Shaping a minibinder against a DUF4298 protein

The surface covered by this binder is mostly helical. It combines a patch of aromatic and small hydrophobic side chains with several acidic residues and an arginine. It belongs to a DUF4298 domain-containing protein from Pseudomonadota, and the sequence shown may be just one domain of that protein.

Target sequence: MLSEQRLQQIAKMENILNQAEALMAEMEALQEKWQALQPEMGELFEYYFNGDWREDYAAFDEGEIPAGTPCGVLSEDAVYNLVASQQGIAETWIELAEKVQK

Starting sequence of the 77-residue binder: MKVDLKIIEKGKEEILVRVRIEHRGNRYHFLVAARRNDDGSISLRGTQLDKKKVPDAVLEALEEAEEEIERIAEELL

Here is the predicted structure of the unmutated complex.
Amino acid sequence: MLSEQRLQQIAKMENILNQAEALMAEMEALQEKWQALQPEMGELFEYYFNGDWREDYAAFDEGEIPAGTPCGVLSEDAVYNLVASQQGIAETWIELAEKVQK
Amino acid sequence: MKVDLKIIEKGKEEILVRVRIEHRGNRYHFLVAARRNDDGSISLRGTQLDKKKVPDAVLEALEEAEEEIERIAEELL
């Protein structure tokens, strides 16, 4: 029969394993969603950098967009902030991957 | 000190450049937007991408990188 100290250690390791497995499952699900959204994010970036965004912004600024139309995408910083967020997340994940894989 | 610049988006009136600065074994990441104004001048905006405290030496390197980015943008935009 194992000692109480050994049983406590087993319980602690079991809890760590359970938390780690749950986190890994959540990470896999988020990665799949992020991968799946890449074409649509690319379409948004193309709209901003090379498409009609600036023309639509001018129309917004001139009051040509009907009231009640959701147009947060036409805010001056929306796409820039999205690019920054994605780049920052990506750089952190690169560092985490390097720590794990050595 | 190592500084790496990469254009990650290139548009009609704006480019985005990722700046990676390595200093004493730590890496620091910034996004710098260079935009052509209506008068033809270039405006820069920088954002830190990580949540690290940035040493003064890295900020000085970033300022030098921004000067180079402005020159690049003047040629591209």
């Amino acid at each position: 029969m194992l000692s109480e100290q050994r049983l406590q250690q087993i319980a602690k390791m079991e809890n760590i394993l359970n938390q780690a497995e749950a986190l890994m499952a959540e990470m896999e699900a988020l990665q799949e969603k992020w991968q799946a959204l890449q074409p649509e994010m690319g379409e948004l970036f193309e709209y901003y950098f090379n498409g009609d965004w600036r023309e639509d912004y001018a129309a917004f600024d001139e009051g040509e967009i009907p009231a009640g139309t959701p147009c947060g995408v036409l805010s001056e910083d929306a796409v820039y902030n999205l690019v920054a967020s994605q780049q920052g997340i990506a750089e952190t994940w690169i560092e985490l991957a390097e720590k794990v894989q050595k | 000190m190592k500084v790496d610049l990469k254009i990650i988006e290139k548009g009609k009136e704006e480019i985005l450049v990722r700046v990676r600065i390595e200093h004493r074994g730590n890496r620091y990441h910034f996004l710098v937007a260079a935009r052509r104004n209506d008068d033809g001048s270039i405006s820069l905006r920088g954002t830190q991408l990580d949540k690290k405290k940035v040493p003064d030496a890295v900020l000085e390197a970033l300022e030098e990188a921004e000067e180079e980015i402005e020159r690049i943008a003047e040629e591209l935009l």

The binder lays a sheet of four strands across this surface. Its Leu16, Leu31 and Ala33 lie around the target's Tyr80, while its Arg18, Arg20, Arg27, Arg45 and Lys52 pair with target carboxylates. Every structure and outcome here comes from computation, and none from measurement. Each trial introduces mutations into the working design, meaning the best binder so far, and is compared with it.

Trial 1 makes Gly11→Leu and Arg45→Ile. Against the target, this variant is predicted to perform worse than the working design. The binder's Gly11 sits in a loop that grazes the target's Phe49 and Asn50. Arg45, on the fourth strand, forms a salt bridge with the target's Asp77 and rests against Tyr80. The variant cannot be placed reliably on the target, so its contacts are unknown. Lost charge pairing or a strained loop could be responsible, and neither mutation is kept.

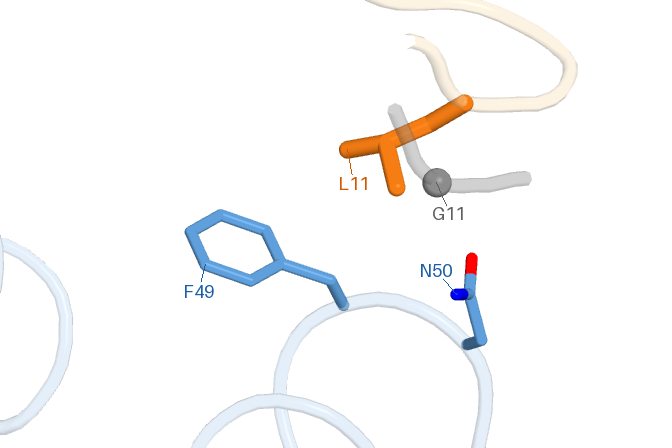
Gly11→Leu beside the target's Phe49 and Asn50, with the old side chain gray, the new one orange and target residues blue, as in all the close-ups. These views use one predicted model apiece and draw its polar contacts as dashes; the description keeps to bonds found in a majority of the models.

Trial 2 makes Glu13→Phe and Leu16→Phe. Predicted binding improves. At loop position 13, a salt bridge to the target's Arg54 gives way to an aromatic ring lying against that arginine. On the second strand, Phe16 retains the leucine's contacts with the target's Phe49, Tyr80 and Val83 and also reaches Tyr48. A broader ring plausibly fills this aromatic patch better, although the two mutations share the credit. Both enter the working design, even though the binder's Lys12 loses its hydrogen bonds to the target.

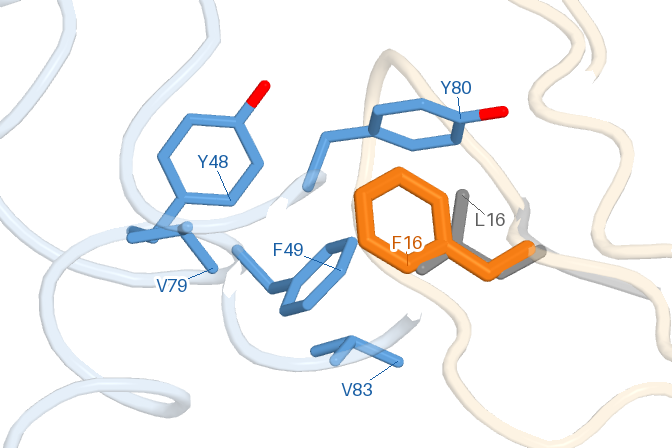
Leu16→Phe among the target's Tyr48, Phe49, Val79, Tyr80 and Val83.

Trial 3 makes His29→Pro, and the variant is predicted to be a better binder than the working design. The histidine, on the third strand, touches the target's Glu91 and hydrogen-bonds to it. Proline keeps only the touch, and the binder's Arg18 also loses its salt bridge to Glu91. These contacts do not explain the gain, which might instead come from proline restricting the backbone. Pro29 is carried forward.

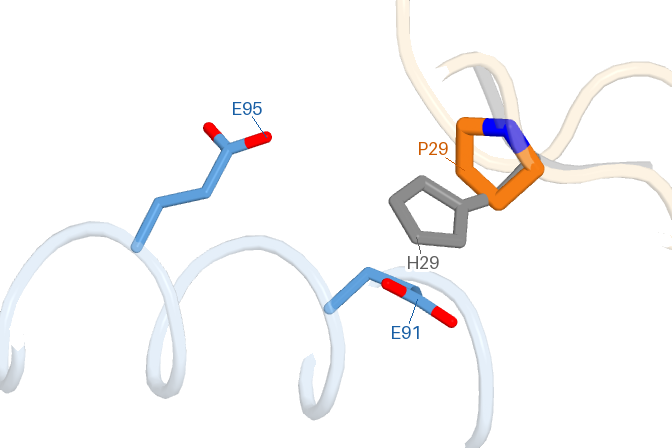
His29→Pro near the target's Glu91 and Glu95.

Trial 4 combines Gly11→Leu, Phe13→Glu and Leu31→Trp. Modelled binding comes out far weaker than for the working design, and no dependable bound structure emerges. The variant alters the loop glycine again and removes the ring beside the target's Arg54. It also enlarges the third strand's Leu31, which nestles against the target's Tyr80, Val83 and Ala84. Tryptophan may be too bulky there, but any of the three mutations could contribute. All are dropped.

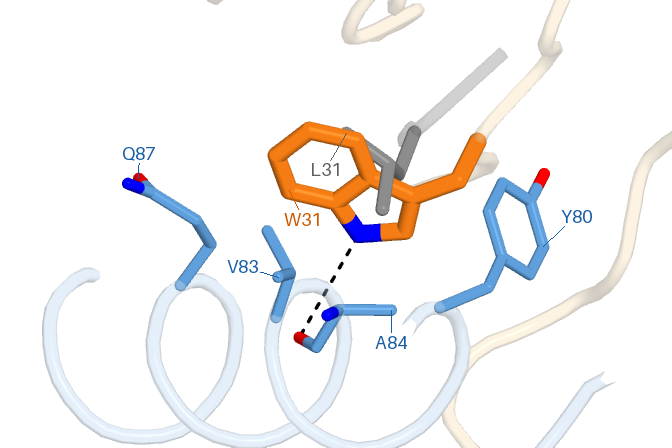
Leu31→Trp with the target's Tyr80, Val83, Ala84 and Gln87.

Trial 5 introduces Glu9→Arg, and what you get is no real shift in predicted binding. The glutamate, on the first strand, leans against the target's Phe49, and the longer arginine reaches Phe45 as well. Meanwhile, the binder's Ile8 slips away from the target's Gln87. Reversing the charge has so little effect that charge is probably not what matters at this position. Glu9 stays.

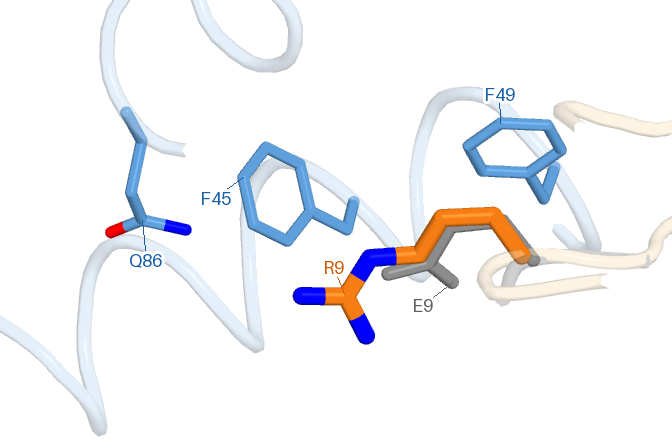
Glu9→Arg near the target's Phe45, Phe49 and Gln86.

Trial 6 makes Glu14→Arg, Arg45→Gln and Asp50→Glu. Against the target, this variant is expected to perform far worse than the working design. On the second strand, Arg14 preserves the hydrogen bond to the target's Tyr48 and adds contact with Phe49. In its loop, Glu50 gains hydrogen bonds to the target's Thr92 but remains near the like-charged Glu95. Gln45 still meets Tyr80, yet gives up the salt bridge to Asp77. That loss is a plausible cause, though it is not isolated, and the variant is discarded.

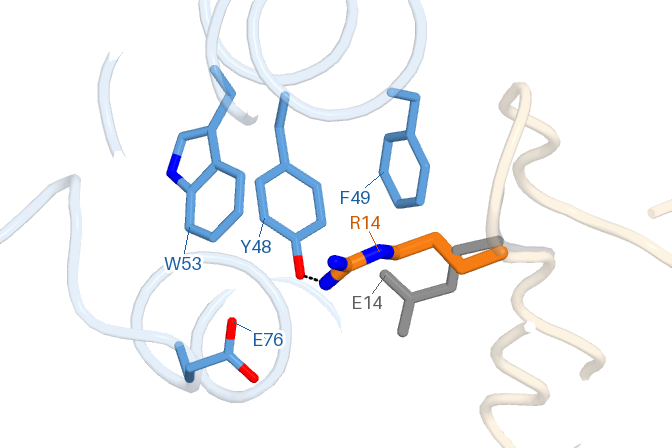
Glu14→Arg with the target's Tyr48, Phe49, Trp53 and Glu76.

Trial 7 makes Ile8→Thr, Arg18→His and Arg45→Trp. Computed binding worsens. Thr8, on the first strand, turns a packing contact with the target's Gln87 into a hydrogen bond. His18, on the second, hydrogen-bonds to Glu91, which the arginine only brushed. Trp45, however, cannot pair with Asp77 and scarcely meets Tyr80. The new hydrogen bonds seem not to repay what is lost, and the working design is unchanged.

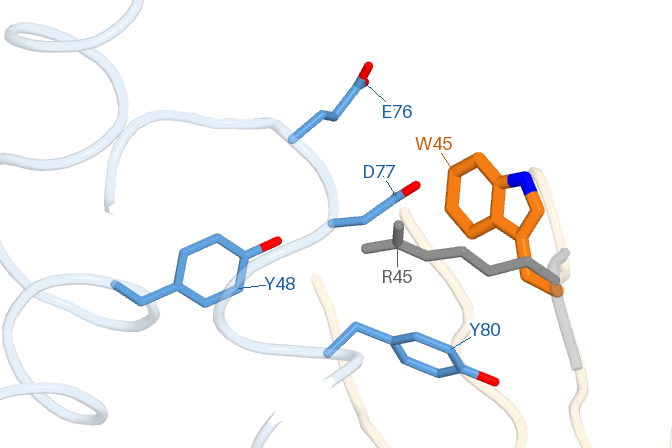
Arg45→Trp with the target's Tyr48, Glu76, Asp77 and Tyr80.

Trial 8 makes Gly46→Trp, and the variant is predicted to be about as good a binder as the working design. Glycine and tryptophan alike have only marginal contact with the target's Tyr80. Neighbouring side chains on a strand point in opposite directions, so with the binder's Arg45 and Thr47 facing the target, this one probably points away. It is not adopted.

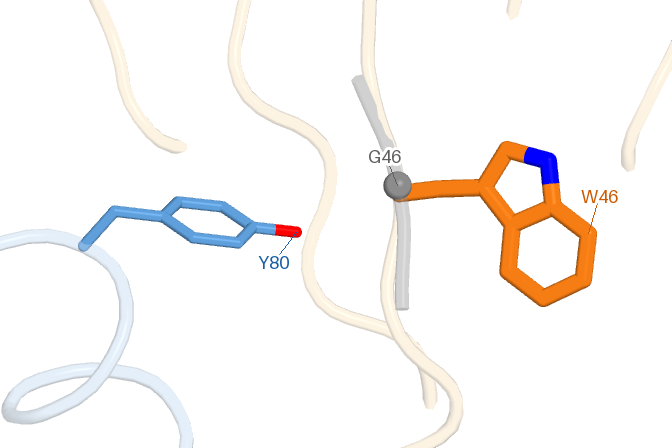
Gly46→Trp and the target's Tyr80.

Trial 9 makes Asp50→Lys. Predicted binding comes out about equal to that of the working design. The aspartate sits close to the target's Glu95, an unfavourable pairing of charges, whereas lysine forms a salt bridge with it and also touches Glu91. But the binder's Lys52 loses its own bridge to Glu95. One lysine appears simply to replace the other, and Asp50 remains.

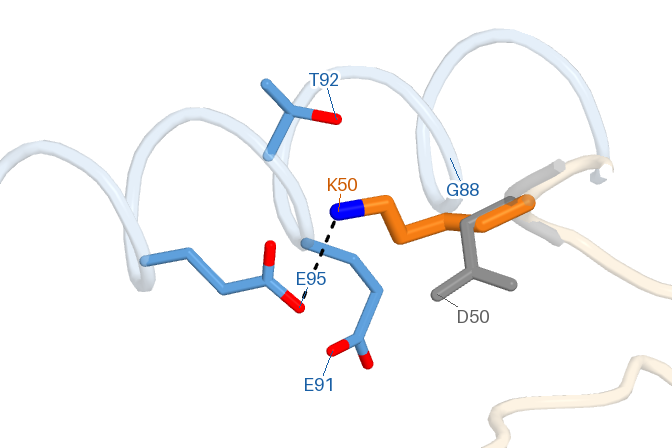
Asp50→Lys near the target's Gly88, Glu91, Thr92 and Glu95.

Trial 10 introduces Phe13→Asn, Pro29→Arg and Thr47→Ala, and the result is a large decline in predicted binding. Asn13 largely loses the ring's contact with the target's Arg54. Ala47, on the fourth strand, keeps the backbone hydrogen bond and packing with Tyr80. Arg29 forms salt bridges to Glu91 and Glu95, while the binder's Lys52 again loses Glu95. Giving up Phe13 and Pro29 may outweigh the new charge pairs, though the effects cannot be separated. None is retained.

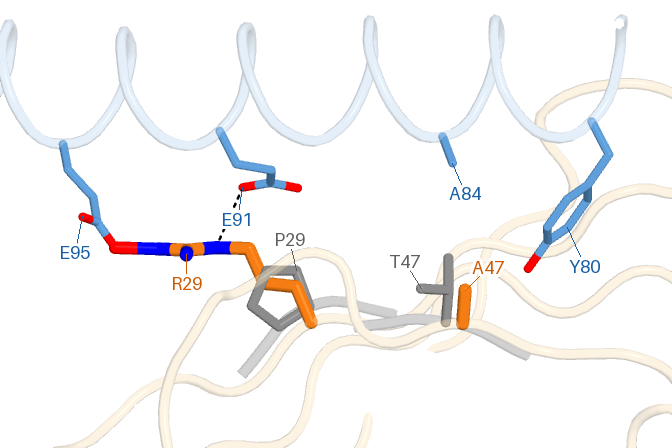
Pro29→Arg and Thr47→Ala with the target's Tyr80, Ala84, Glu91 and Glu95.

Trial 11 pairs Leu31→Trp with Arg45→Ile. Against the target, this variant is predicted to perform far worse than the working design. Both original side chains press against the target's Tyr80, and the arginine also holds Asp77. With both replaced, the binder has no trustworthy placement. Each mutation has now appeared twice in variants that cannot be placed, which casts suspicion on both without testing either alone. The pair is set aside.

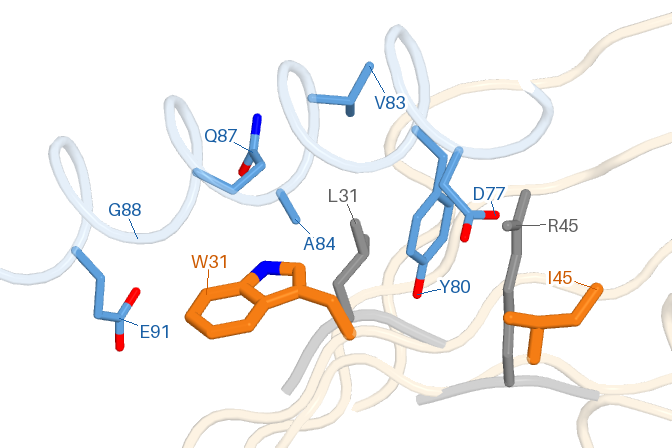
Leu31→Trp and Arg45→Ile along the target surface that includes Asp77, Tyr80, Val83 and Ala84.

Trial 12 makes Ile8→Leu. Modelled binding holds. Either side chain rests against the target's Gln87, and the other contacts are undisturbed. The two are equal in size and similarly hydrophobic, so this site seems indifferent to where the side chain branches. Ile8 stays.

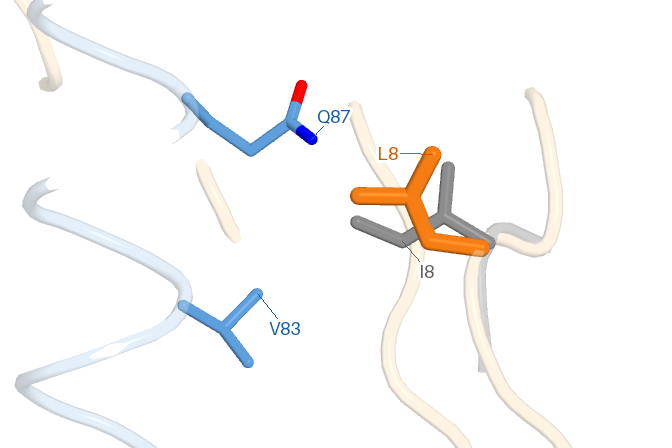
Ile8→Leu beside the target's Val83 and Gln87.

Trial 13 makes Lys12→Glu and Glu14→Thr, and the variant is predicted to be a worse binder than the working design. Loop residue 12, previously at the fringe of the interface, now makes a backbone hydrogen bond with the target's Phe49. The short Thr14 touches Phe49 but loses both packing and hydrogen bonding with Tyr48. Position 14 may need a longer reach, although the charge reversal at 12 could also matter. Neither is kept.

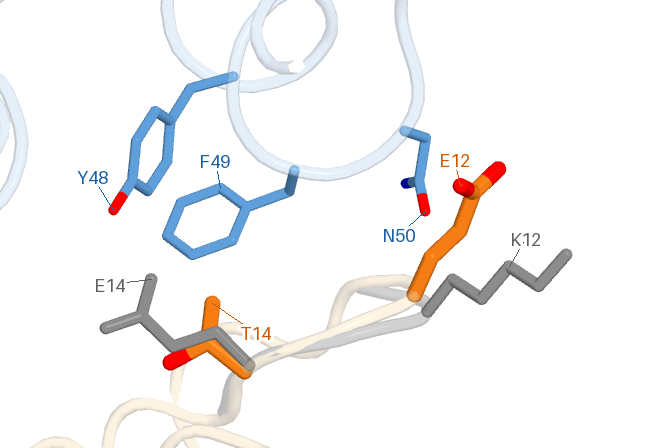
Glu14→Thr and Lys12→Glu near the target's Tyr48, Phe49 and Asn50.

Trial 14 combines Glu9→Phe, Asp50→Asn and Lys52→Arg. Binding is predicted to come out stronger than for the working design. Where the glutamate met only the target's Phe49, Phe9 lies against Phe45, Phe49 and Val83. The binder's neutral Asn50 removes the repulsion with the target's Glu95, and Arg52, in the same loop, maintains the salt bridge to it. Wider hydrophobic contact and relief of charge conflict are both reasonable explanations. All three mutations join the working design.

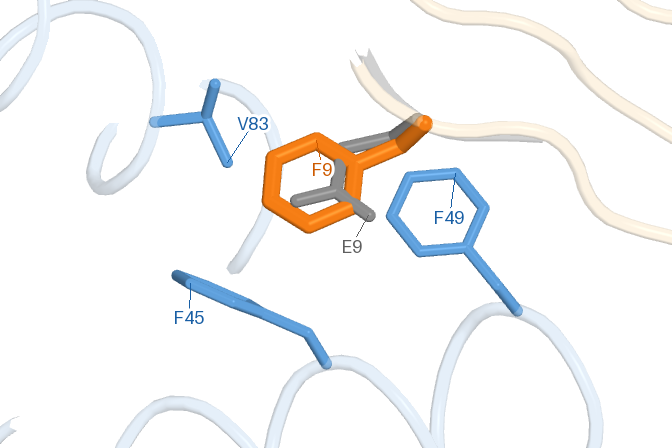
Glu9→Phe with the target's Phe45, Phe49 and Val83.

Trial 15 introduces Lys51→Thr, which brings no shift in expected binding. Although it lies between the binder's Asn50 and Arg52, this loop position makes no lasting contact with the target as either residue. That probably explains why its charge is dispensable. Lys51 is left in place.

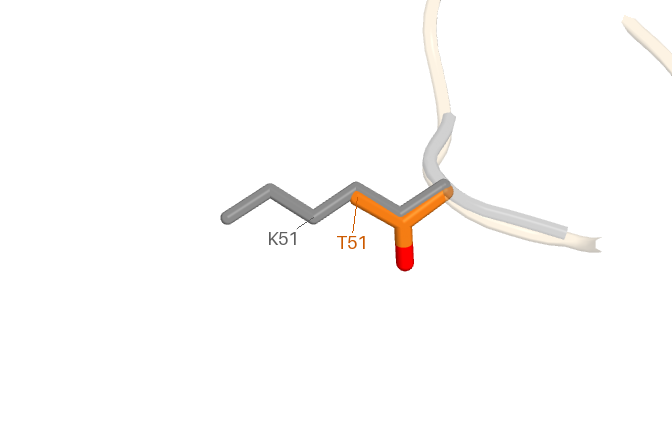
Lys51→Thr, with no target residue close enough to be drawn.

Trial 16 makes Lys2→Arg and Leu59→Glu. The variant is predicted to perform on par with the working design. Position 2 is on the first strand and position 59 is in the binder's helix, and neither engages the target steadily before or after. The mutations are not carried forward.

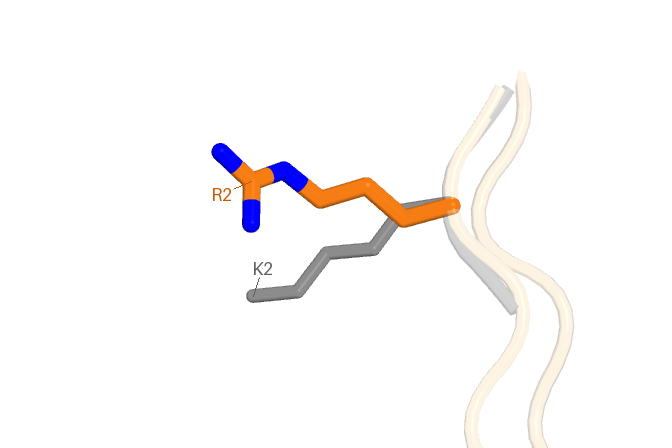
Lys2→Arg, with no target residue near enough to show.

Trial 17 makes Phe9→Tyr. Predicted binding holds. Tyrosine meets the same target residues, Phe45, Phe49 and Val83, and its hydroxyl adds no hydrogen bond to the target. The ring they share appears to do the work, and Phe9 stays.

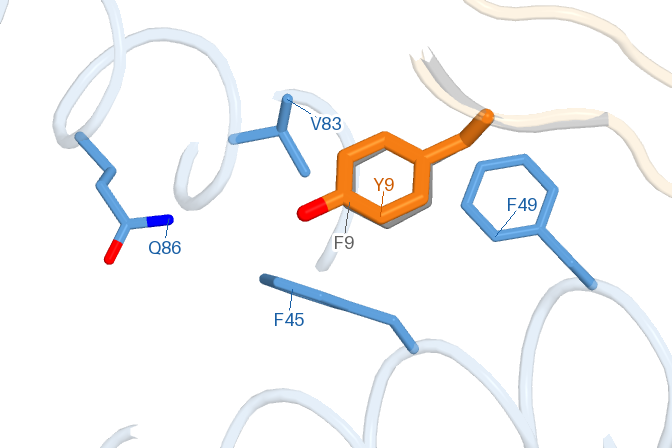
Phe9→Tyr near the target's Phe45, Phe49, Val83 and Gln86.

The best design overall is the one from trial 14, carrying Glu9→Phe, Glu13→Phe, Leu16→Phe, His29→Pro, Asp50→Asn and Lys52→Arg. It is predicted to bind far better than the starting design, and its interface is modelled with confidence.

Final sequence: MKVDLKIIFKGKFEIFVRVRIEHRGNRYPFLVAARRNDDGSISLRGTQLNKRKVPDAVLEALEEAEEEIERIAEELL

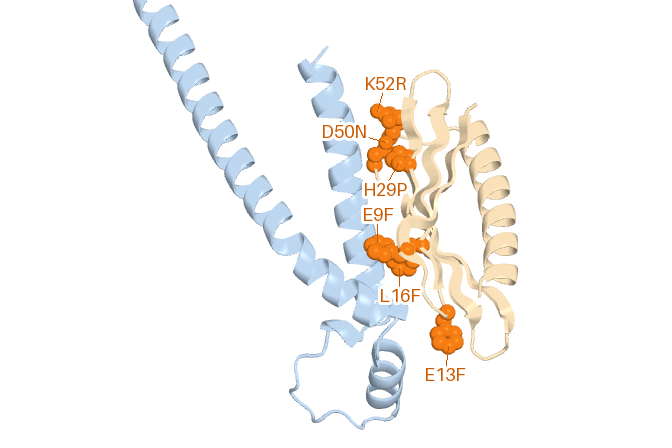
The whole final complex, with the target pale blue, the binder pale orange and side chains that differ from the start as orange spheres.

For this target, the predictions favor a hydrophobic centre with charge pairs around it. The target's Phe45, Tyr48, Phe49, Tyr80 and Val83 are well served by phenylalanine or tyrosine at binder position 9 and phenylalanine at 16, with the smaller Leu31 and Ala33 alongside. The binder's Phe13 lies against the target's Arg54, and Glu14 offers a long polar side chain to Tyr48. Proline is preferred to histidine at 29, and isoleucine or leucine serves at 8. Around the edge, binder arginines at 20, 27, 35, 45 and 52 meet the target's Glu91, Glu98, Glu76, Asp77 and Glu95 respectively, with a neutral residue at binder position 50.

The predictions argue against replacing the binder's Arg45, putting tryptophan at 31 or leucine at 11, and shortening Glu14, although each warning rests on combined mutations. They show no benefit from a second positive charge competing for the target's Glu95, or from the changes tried at positions that do not engage the target.